The target is an SCP2 domain-containing protein from Streptomyces.

Target sequence: MAVDVQKWFNEDFGAGLGRHAEEVRKVGYKYQVNITGYGGGEWWVDTSALRVEQGSPGGADVTITMDSSTFAEVYDNPSQAMTRGFFAGHIKVIGSDSGKFADLLQLAKQ

Starting nanobody (VHH), numbered sequentially along the chain: EVQLVESGGGLVQPGGSLTLSCAASGFSVSDYASAWYRQAPGKKRELVAAIFRSWSTSQMDSVKGRFTISRDNAKNSVYLQMNSLRAEDTAVYYCARVIRDDGGLLSWGQGTLVTVSS

Structure prediction before any mutation:
Amino acid sequence: MAVDVQKWFNEDFGAGLGRHAEEVRKVGYKYQVNITGYGGGEWWVDTSALRVEQGSPGGADVTITMDSSTFAEVYDNPSQAMTRGFFAGHIKVIGSDSGKFADLLQLAKQ
Amino acid sequence: EVQLVESGGGLVQPGGSLTLSCAASGFSVSDYASAWYRQAPGKKRELVAAIFRSWSTSQMDSVKGRFTISRDNAKNSVYLQMNSLRAEDTAVYYCARVIRDDGGLLSWGQGTLVTVSS
């Protein structure tokens, strides 16, 4: 099932983080998420503020970059696809995530 | 020069356990993400487990709950603890390192054979 990247990042992800506020705030990282290709964009994810906003303000703890087709795989199976994509060079990660981004996606989908 | 040398493979019965070792030289294992891959006869090499610089680990669904990846910085080594082994775990196991800091391009060891047979 194809994920709508714009709808996810502009609407659903932030709402999902809000439903799991206590667990999400424990992550504490600021993420810059860059989705290239069709339907992509740049999003700032602030786990302390429970916000997902379009843009690239700078100062992220972790920067994650992948194309939209790779994100569809990550959306479907976050932990496995993040790991596979990282080692295959399809996902670039700057900073130290500790697997927490995959956990955030899983939480936000609930 | 970057080298990864796997050891600890062998013949084991179903339900058994085995620990694989990956001795690294030419780099510090603390500076890079590492992974174990495996390749069964006639199949593609597949990711099994990974350990990141942050010490976070990930296991593929086929081995989740049975295999554990770990790292010992003092011995400059990466390990794979394999429990509850099954016939379908039979493969050559490879230790791998990310060549770039941001992922991609792997450096490989020569592999160690694990055979799970009754």
């Amino acid at each position: 099932m194809a994920v709508d990247v714009q709808k996810w990042f502009n609407e659903d992800f932030g709402a999902g983080l809000g439903r799991h506020a206590e667990e999400v705030r424990k992550v504490g990282y600021k993420y810059q998420v860059n989705i290239t290709g069709y339907g992509g964009g740049e999003w700032w994810v602030d786990t302390s503020a429970l916000r997902v906003e379009q843009g690239s303000p700078g100062g992220a703890d972790v920067t994650i970059t992948m194309d939209s087709s790779t994100f569809a795989e990550v959306y479907d199976n976050p932990s496995q696809a993040m790991t596979r994509g990282f080692f295959a060079g399809h996902i670039k990660v700057i900073g130290s995530d500790s697997g927490k981004f995959a956990d955030l996606l899983q939480l936000a989908k609930q | 020069e970057v080298q990864l040398v796997e050891s600890g493979g062998g013949l084991v019965q179903p339900g058994g356990s085995l620990t694989l070792s990956c001795a690294a030289s030419g780099f510090s294992v603390s500076d890079y993400a590492s992974a174990w891959y495996r390749q069964a006869p006639g199949k593609k090499r597949e990711l099994v487990a990974a350990i990141f610089r942050s010490w976070s680990t990930s296991q593929m669904d086929s081995v989740k709950g049975r295999f554990t990846i770990s790292r010992d910085n003092a011995k400059n080594s990466v390990y794979l603890q394999m429990n509850s082994l099954r016939a379908e775990d039979t493969a050559v196991y490879y230790c791998a390192r990310v060549i770039r800091d941001d992922g991609g391009l792997l450096s490989w060891g020569q592999g160690t054979l694990v055979t799970v047979s009754s």

Every gain, loss and neutral result below, like every structure, is estimated by computation and has not been measured.

## Design 1: Leu106 to valine

What does valine in place of Leu106, in the binder's CDR3, do to the starting design?

Prediction: It is expected to hurt, so the starting design remains the baseline. Leucine rests against the target's Phe87, whereas the valine variant cannot be placed on the target with confidence. Valine is also hydrophobic, but it is shorter and branches nearer the backbone, a shape that may fit the ring less well.

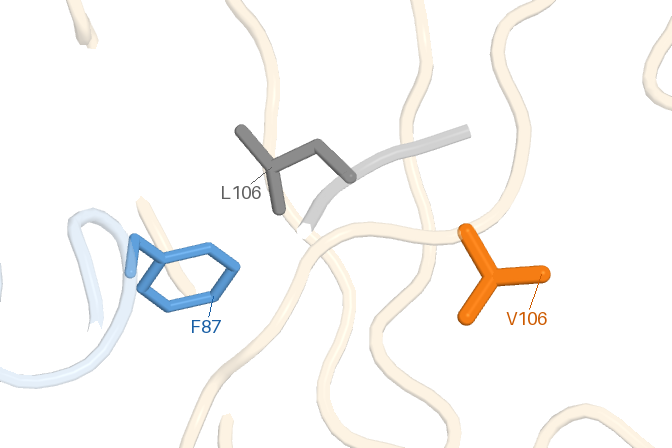
Valine (orange) in place of the binder's Leu106 (gray), with the target's Phe87 in blue. Dashes in these pictures mark polar contacts in a single prediction; a bond that most other predictions lack is treated as absent in the text.

## Design 2: Ala35 to methionine

How does the binder fare with methionine in place of Ala35 in CDR1?

Prediction: It ranks far lower than the baseline. Alanine's methyl group lies against the target's Phe87, and with methionine no reliable binding arrangement emerges. The space beside that ring probably cannot hold a long side chain.

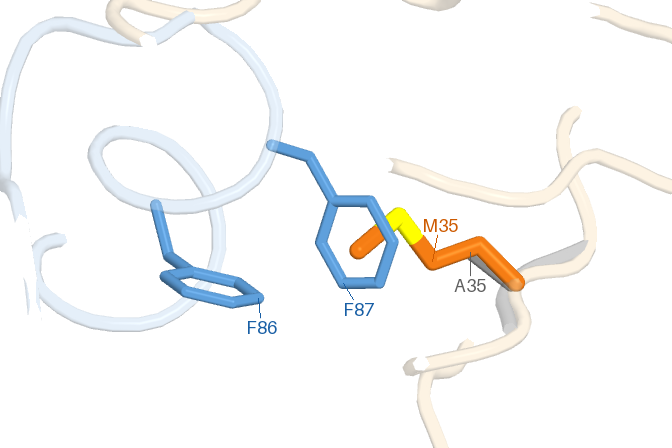
Methionine in place of Ala35, overlaid on the earlier design's pose, with the target's Phe86 and Phe87.

## Design 3: Ser58 to asparagine

What follows from asparagine in place of Ser58 in the binder's CDR2?

Prediction: The substitution is predicted to boost binding and joins the baseline. Serine forms hydrogen bonds with Ser79 and Thr83 on a target helix. Asparagine keeps these and adds one to the Ser79 backbone, though it gives up serine's packing against Thr83. Elsewhere, the backbone of binder Gln59 gains a hydrogen bond to target Gln80, and binder Ser54 loses contact with target Ser98. The longer amide, able to both donate and accept hydrogen bonds, seems a better match for this polar patch.

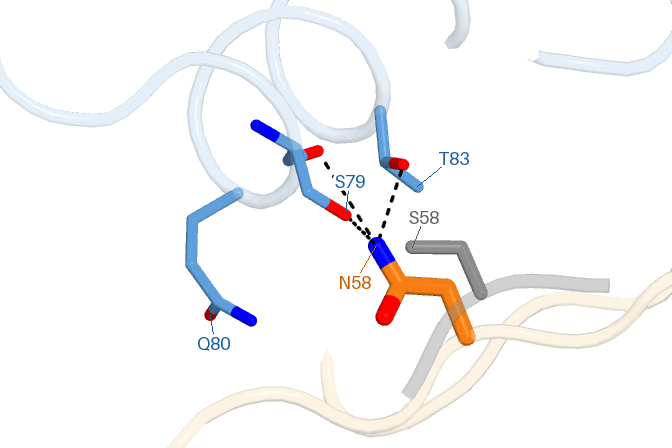
Asparagine in place of Ser58, with the target's Ser79, Gln80 and Thr83.

## Design 4: Leu106 to threonine

Where does the binder rank with threonine in place of Leu106 in CDR3?

Prediction: It ranks far lower than the baseline, and leucine stays. Leucine's contact with the target's Phe87 gives way to an uncertain placement. Threonine has roughly valine's shape with a hydroxyl replacing a methyl, so it may combine a poor fit with unwelcome polarity beside the ring.

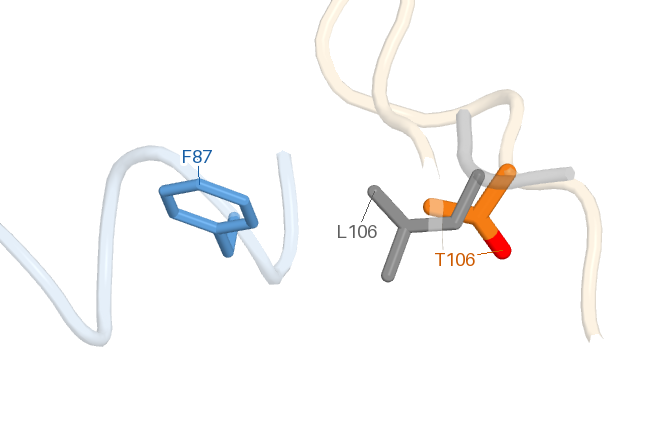
Threonine in place of Leu106, with the target's Phe87.

## Design 5: Ser54 to asparagine

What is the effect of asparagine in place of Ser54 in the binder's CDR2?

Prediction: It is predicted to be harmless but brings no gain, so the baseline keeps serine. Ser54 has no consistent target contact in this baseline, and asparagine only grazes Ser96 and Asp97 in a target loop. Such light contact probably contributes little.

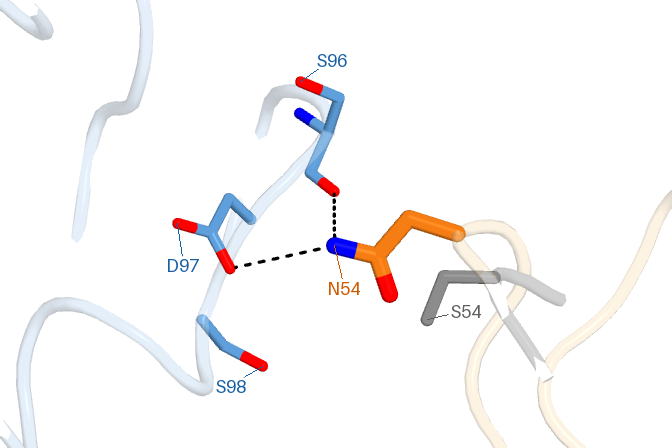
Asparagine in place of Ser54, with the target's Ser96, Asp97 and Ser98.

## Design 6: Phe52 to leucine

Does leucine in place of Phe52, in the binder's CDR2, help, hurt or make no difference?

Prediction: It is expected to hurt greatly and is not kept. Phenylalanine lies against the target's Thr83, Phe86 and Phe87, while leucine merely brushes target Gly99. The binder's Ser54 and Ser56 gain hydrogen bonds to target Ser98, but the backbone bond between binder Asp102 and target Val93 disappears. Hydrophobic character alone appears insufficient here, perhaps because it takes a broad, flat ring to cover this part of the helix.

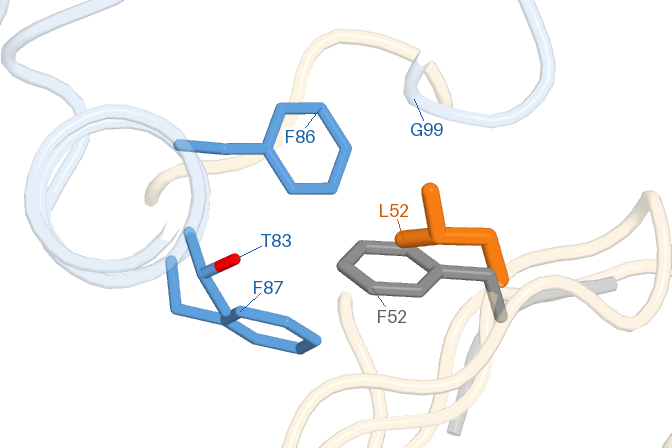
Leucine in place of Phe52, with the target's Thr83, Phe86, Phe87 and Gly99.

## Design 7: Asp102 to tyrosine

How does tyrosine in place of Asp102, in the binder's CDR3, compare with the baseline?

Prediction: It ranks higher and is carried forward with Asn58. Both residues lean on the target's Lys92 and form a backbone-to-backbone hydrogen bond with Val93 in the same strand. Elsewhere, binder Ser54 gains a hydrogen bond to target Ser98. The unchanged contacts at position 102 do not explain the gain, although a ring might cover the hydrocarbon part of the lysine better.

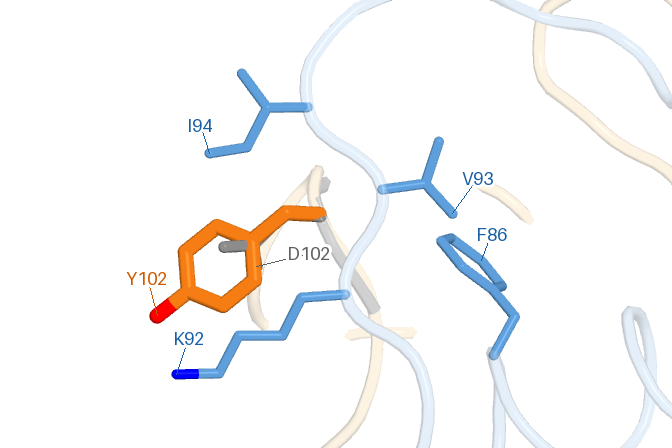
Tyrosine in place of Asp102, with the target's Phe86, Lys92, Val93 and Ile94.

## Design 8: Gly104 to phenylalanine

What happens with phenylalanine in place of Gly104 in the binder's CDR3?

Prediction: This is predicted to diminish binding sharply, and the baseline stands. Glycine's backbone forms a hydrogen bond with the backbone of the target's Phe86, while the variant yields no dependable model of the complex. Such a close approach between the chains may leave no room for a side chain.

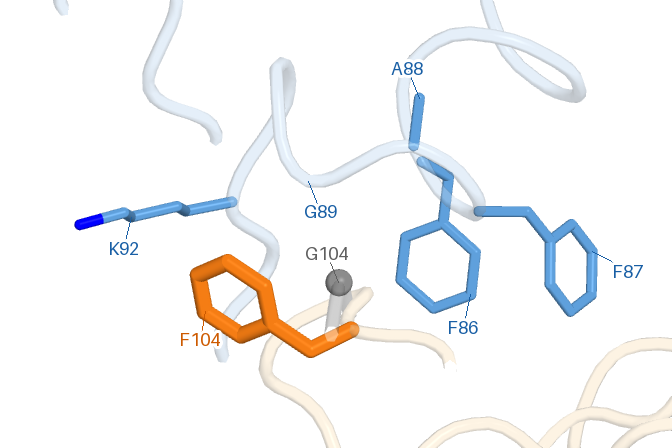
Phenylalanine in place of Gly104, with the target's Phe86, Phe87, Ala88, Gly89 and Lys92.

## Design 9: Asp101 to serine

How does the binder respond to serine in place of Asp101 in CDR3?

Prediction: The design ranks about level with the baseline, which retains aspartate. Either residue makes only glancing contact with the target's Phe86 and Val93. The negative charge therefore seems to do little for this interface.

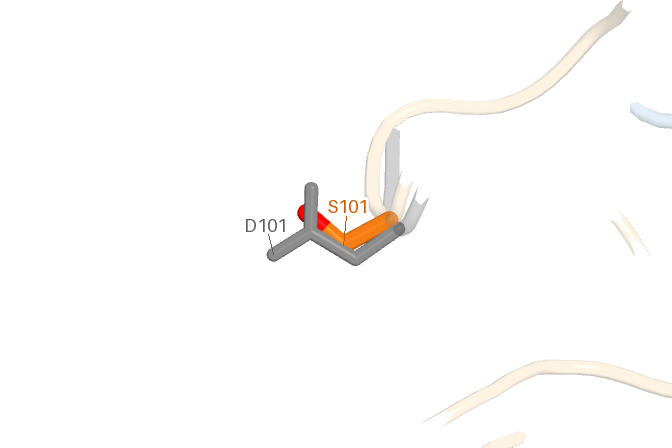
Serine in place of Asp101, with no target residue near enough to be drawn.

## Design 10: Asp101 to lysine

What comes of reversing the charge at that binder position, with lysine in place of Asp101?

Prediction: The reversal is predicted to be harmless, with no benefit either, and the baseline is unchanged. Lysine skims the target's Phe86 and Val93 just as aspartate does. Negative, neutral and positive residues all fare alike, suggesting that this side chain lies outside the working part of the interface.

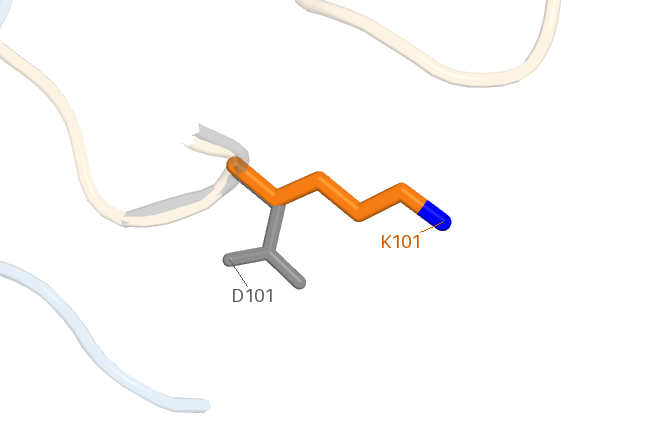
Lysine in place of Asp101, with no target residue close enough to show.

## Design 11: Ala50 to phenylalanine

What is expected of phenylalanine in place of Ala50 in the binder's CDR2?

Prediction: It is expected to hurt badly, so alanine remains. Ala50 sits against the target's Phe87, and with phenylalanine the binder's position becomes uncertain. Aromatic rings can pair favorably, but they need space, and the new ring probably competes for the spot that Phe87 occupies.

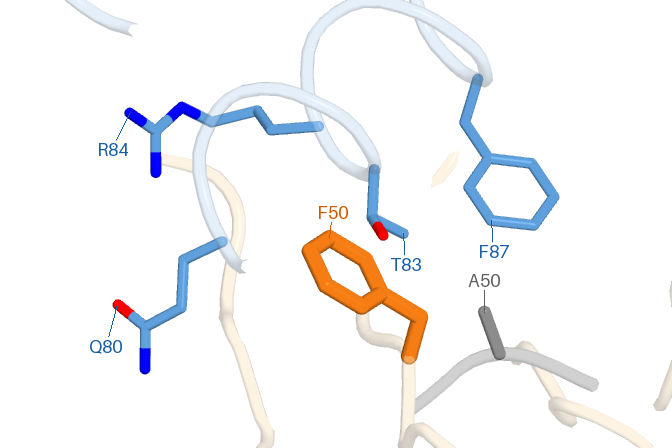
Phenylalanine in place of Ala50, with the target's Gln80, Thr83, Arg84 and Phe87.

## Design 12: Asn58 to glycine

How does glycine in place of Asn58, in the binder's CDR2, affect the design?

Prediction: It is predicted to be very harmful, and the baseline keeps asparagine. Hydrogen bonds to the target's Ser79 and Thr83 dwindle to faint contact. Binder Gln59 also loses its bond to target Gln80, and binder Ala33 its contact with target Phe87. Binder Arg53 gains a bond to the backbone of target Gly95, while binder Ser54 switches from target Ser98 to Asp97. These new loop contacts apparently cannot replace the hold on the helix.

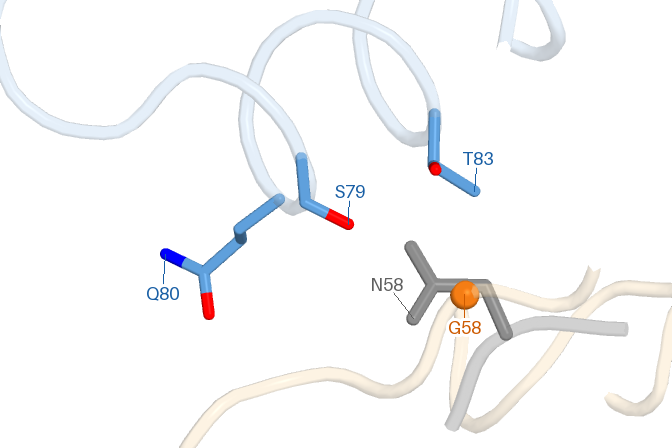
Glycine in place of Asn58, with the target's Ser79, Gln80 and Thr83.

## Design 13: Gly104 to glutamine

Where does glutamine in place of Gly104, in CDR3, leave the binder?

Prediction: The design ranks far lower than the baseline. Glycine bonds to the backbone of the target's Phe86, but the glutamine variant settles into no clear arrangement. A flexible polar side chain thus fares poorly, as the aromatic one does, which suggests either tight space or a backbone shape that glycine adopts most easily.

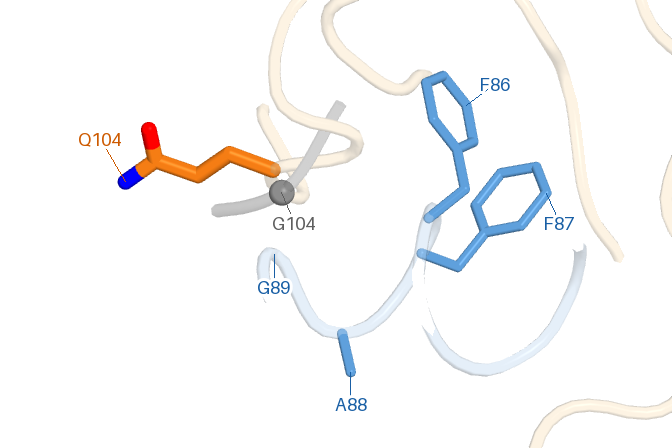
Glutamine in place of Gly104, with the target's Phe86, Phe87, Ala88 and Gly89.

## Design 14: Phe52 to aspartate

What does aspartate in place of Phe52 do in the binder's CDR2?

Prediction: It is predicted to diminish binding greatly and is set aside. The baseline's ring meets the target's Thr83, Phe86 and Phe87, whereas the aspartate variant cannot be positioned reliably. A short, charged side chain likely both removes that packing and is costly to bury against a largely nonpolar surface.

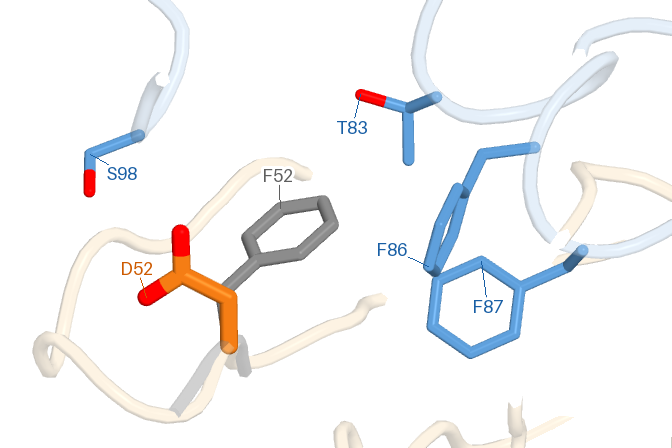
Aspartate in place of Phe52, overlaid on the earlier design's pose, with the target's Thr83, Phe86, Phe87 and Ser98.

## Design 15: Leu105 to proline

What is the result of proline in place of Leu105 in the binder's CDR3?

Prediction: The substitution is predicted to be helpful and enters the baseline alongside Asn58 and Tyr102. Leucine only grazes the target's Phe87, and proline has no lasting target contact, so the contacts do not explain the gain. One possibility is that proline's restricted backbone steadies the loop between the binder's Gly104 and Leu106, both of which engage the target.

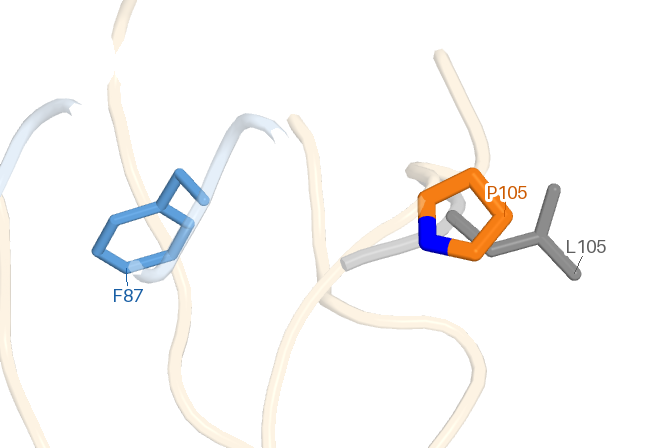
Proline in place of Leu105, with the target's Phe87.

## Design 16: Leu106 to isoleucine

How does the binder fare with isoleucine in place of Leu106 in CDR3?

Prediction: The exchange is expected to hurt severely, so leucine is retained. Leucine presses against the target's Phe87, while isoleucine keeps no consistent contact with the target. The two are equal in size, which points to shape as the cause. Like valine and threonine, isoleucine branches at the first side-chain carbon, and this may keep it from meeting the ring as leucine does.

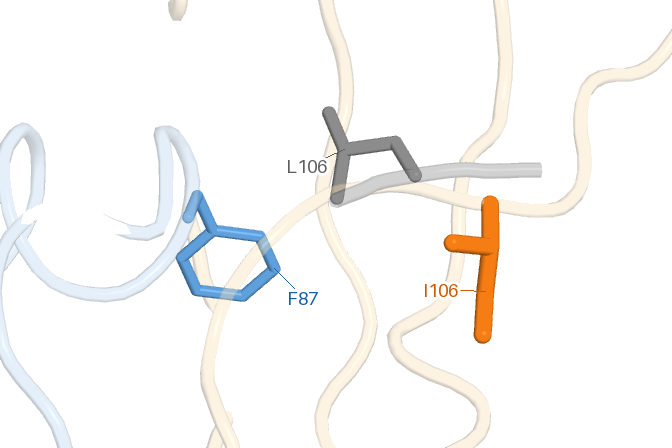
Isoleucine in place of Leu106, with the target's Phe87.

## Design 17: Gly104 to proline

What follows from proline in place of Gly104 in the binder's CDR3?

Prediction: It is predicted to be highly harmful, and glycine stays. The baseline has a backbone hydrogen bond from this position to the target's Phe86, but the proline variant gives no trustworthy placement. Proline adds bulk, restricts the backbone and lacks an amide hydrogen to donate. Since phenylalanine and glutamine also rank far lower, the shared cause is probably the loss of glycine's small size or flexibility.

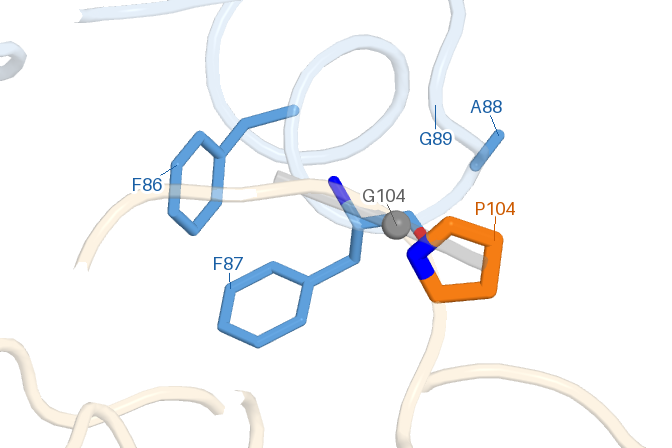
Proline in place of Gly104, with the target's Phe86, Phe87, Ala88 and Gly89.

## The resulting design

The best design overall has asparagine in place of Ser58, tyrosine in place of Asp102 and proline in place of Leu105. It ranks far higher than the start, and its interface is predicted with confidence.

Final sequence: EVQLVESGGGLVQPGGSLTLSCAASGFSVSDYASAWYRQAPGKKRELVAAIFRSWSTNQMDSVKGRFTISRDNAKNSVYLQMNSLRAEDTAVYYCARVIRDYGGPLSWGQGTLVTVSS

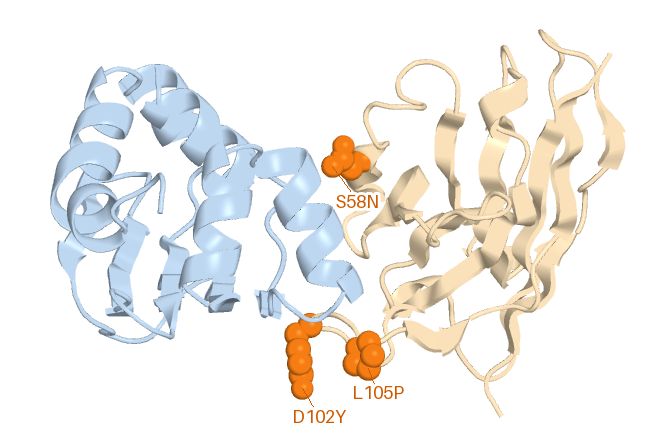
The whole final complex, with the target in pale blue, the binder in pale orange and the side chains that differ from the start as orange spheres.

## What this target wants from a binder

The predictions favor a closely fitted hydrophobic surface around the target's Phe86 and Phe87, supplied by the binder's Ala33, Ala35, Ala50, Phe52, Val98 and Leu106. Among the residues tried, that means small side chains at 35 and 50, an aromatic ring at 52 and leucine at 106. The binder's framework residues Leu47, Met60 and Asp61 meet the same helical stretch, though no substitution tests them.

Around this core, the predictions favor asparagine at binder position 58, bonding to the target's Ser79 and Thr83, and glycine at 104, bonding to the backbone of target Phe86. They also prefer tyrosine at 102, against target Lys92, and proline at 105, which may act through the shape of the loop. Binder positions 54 and 101 tolerate the polar and charged substitutions tried without gaining from them.

The binder changes to avoid, by these predictions, are added bulk at 35 or 50, loss of the ring at 52, removal of the side chain at 58, replacement of the glycine at 104, and side chains that branch next to the backbone at 106.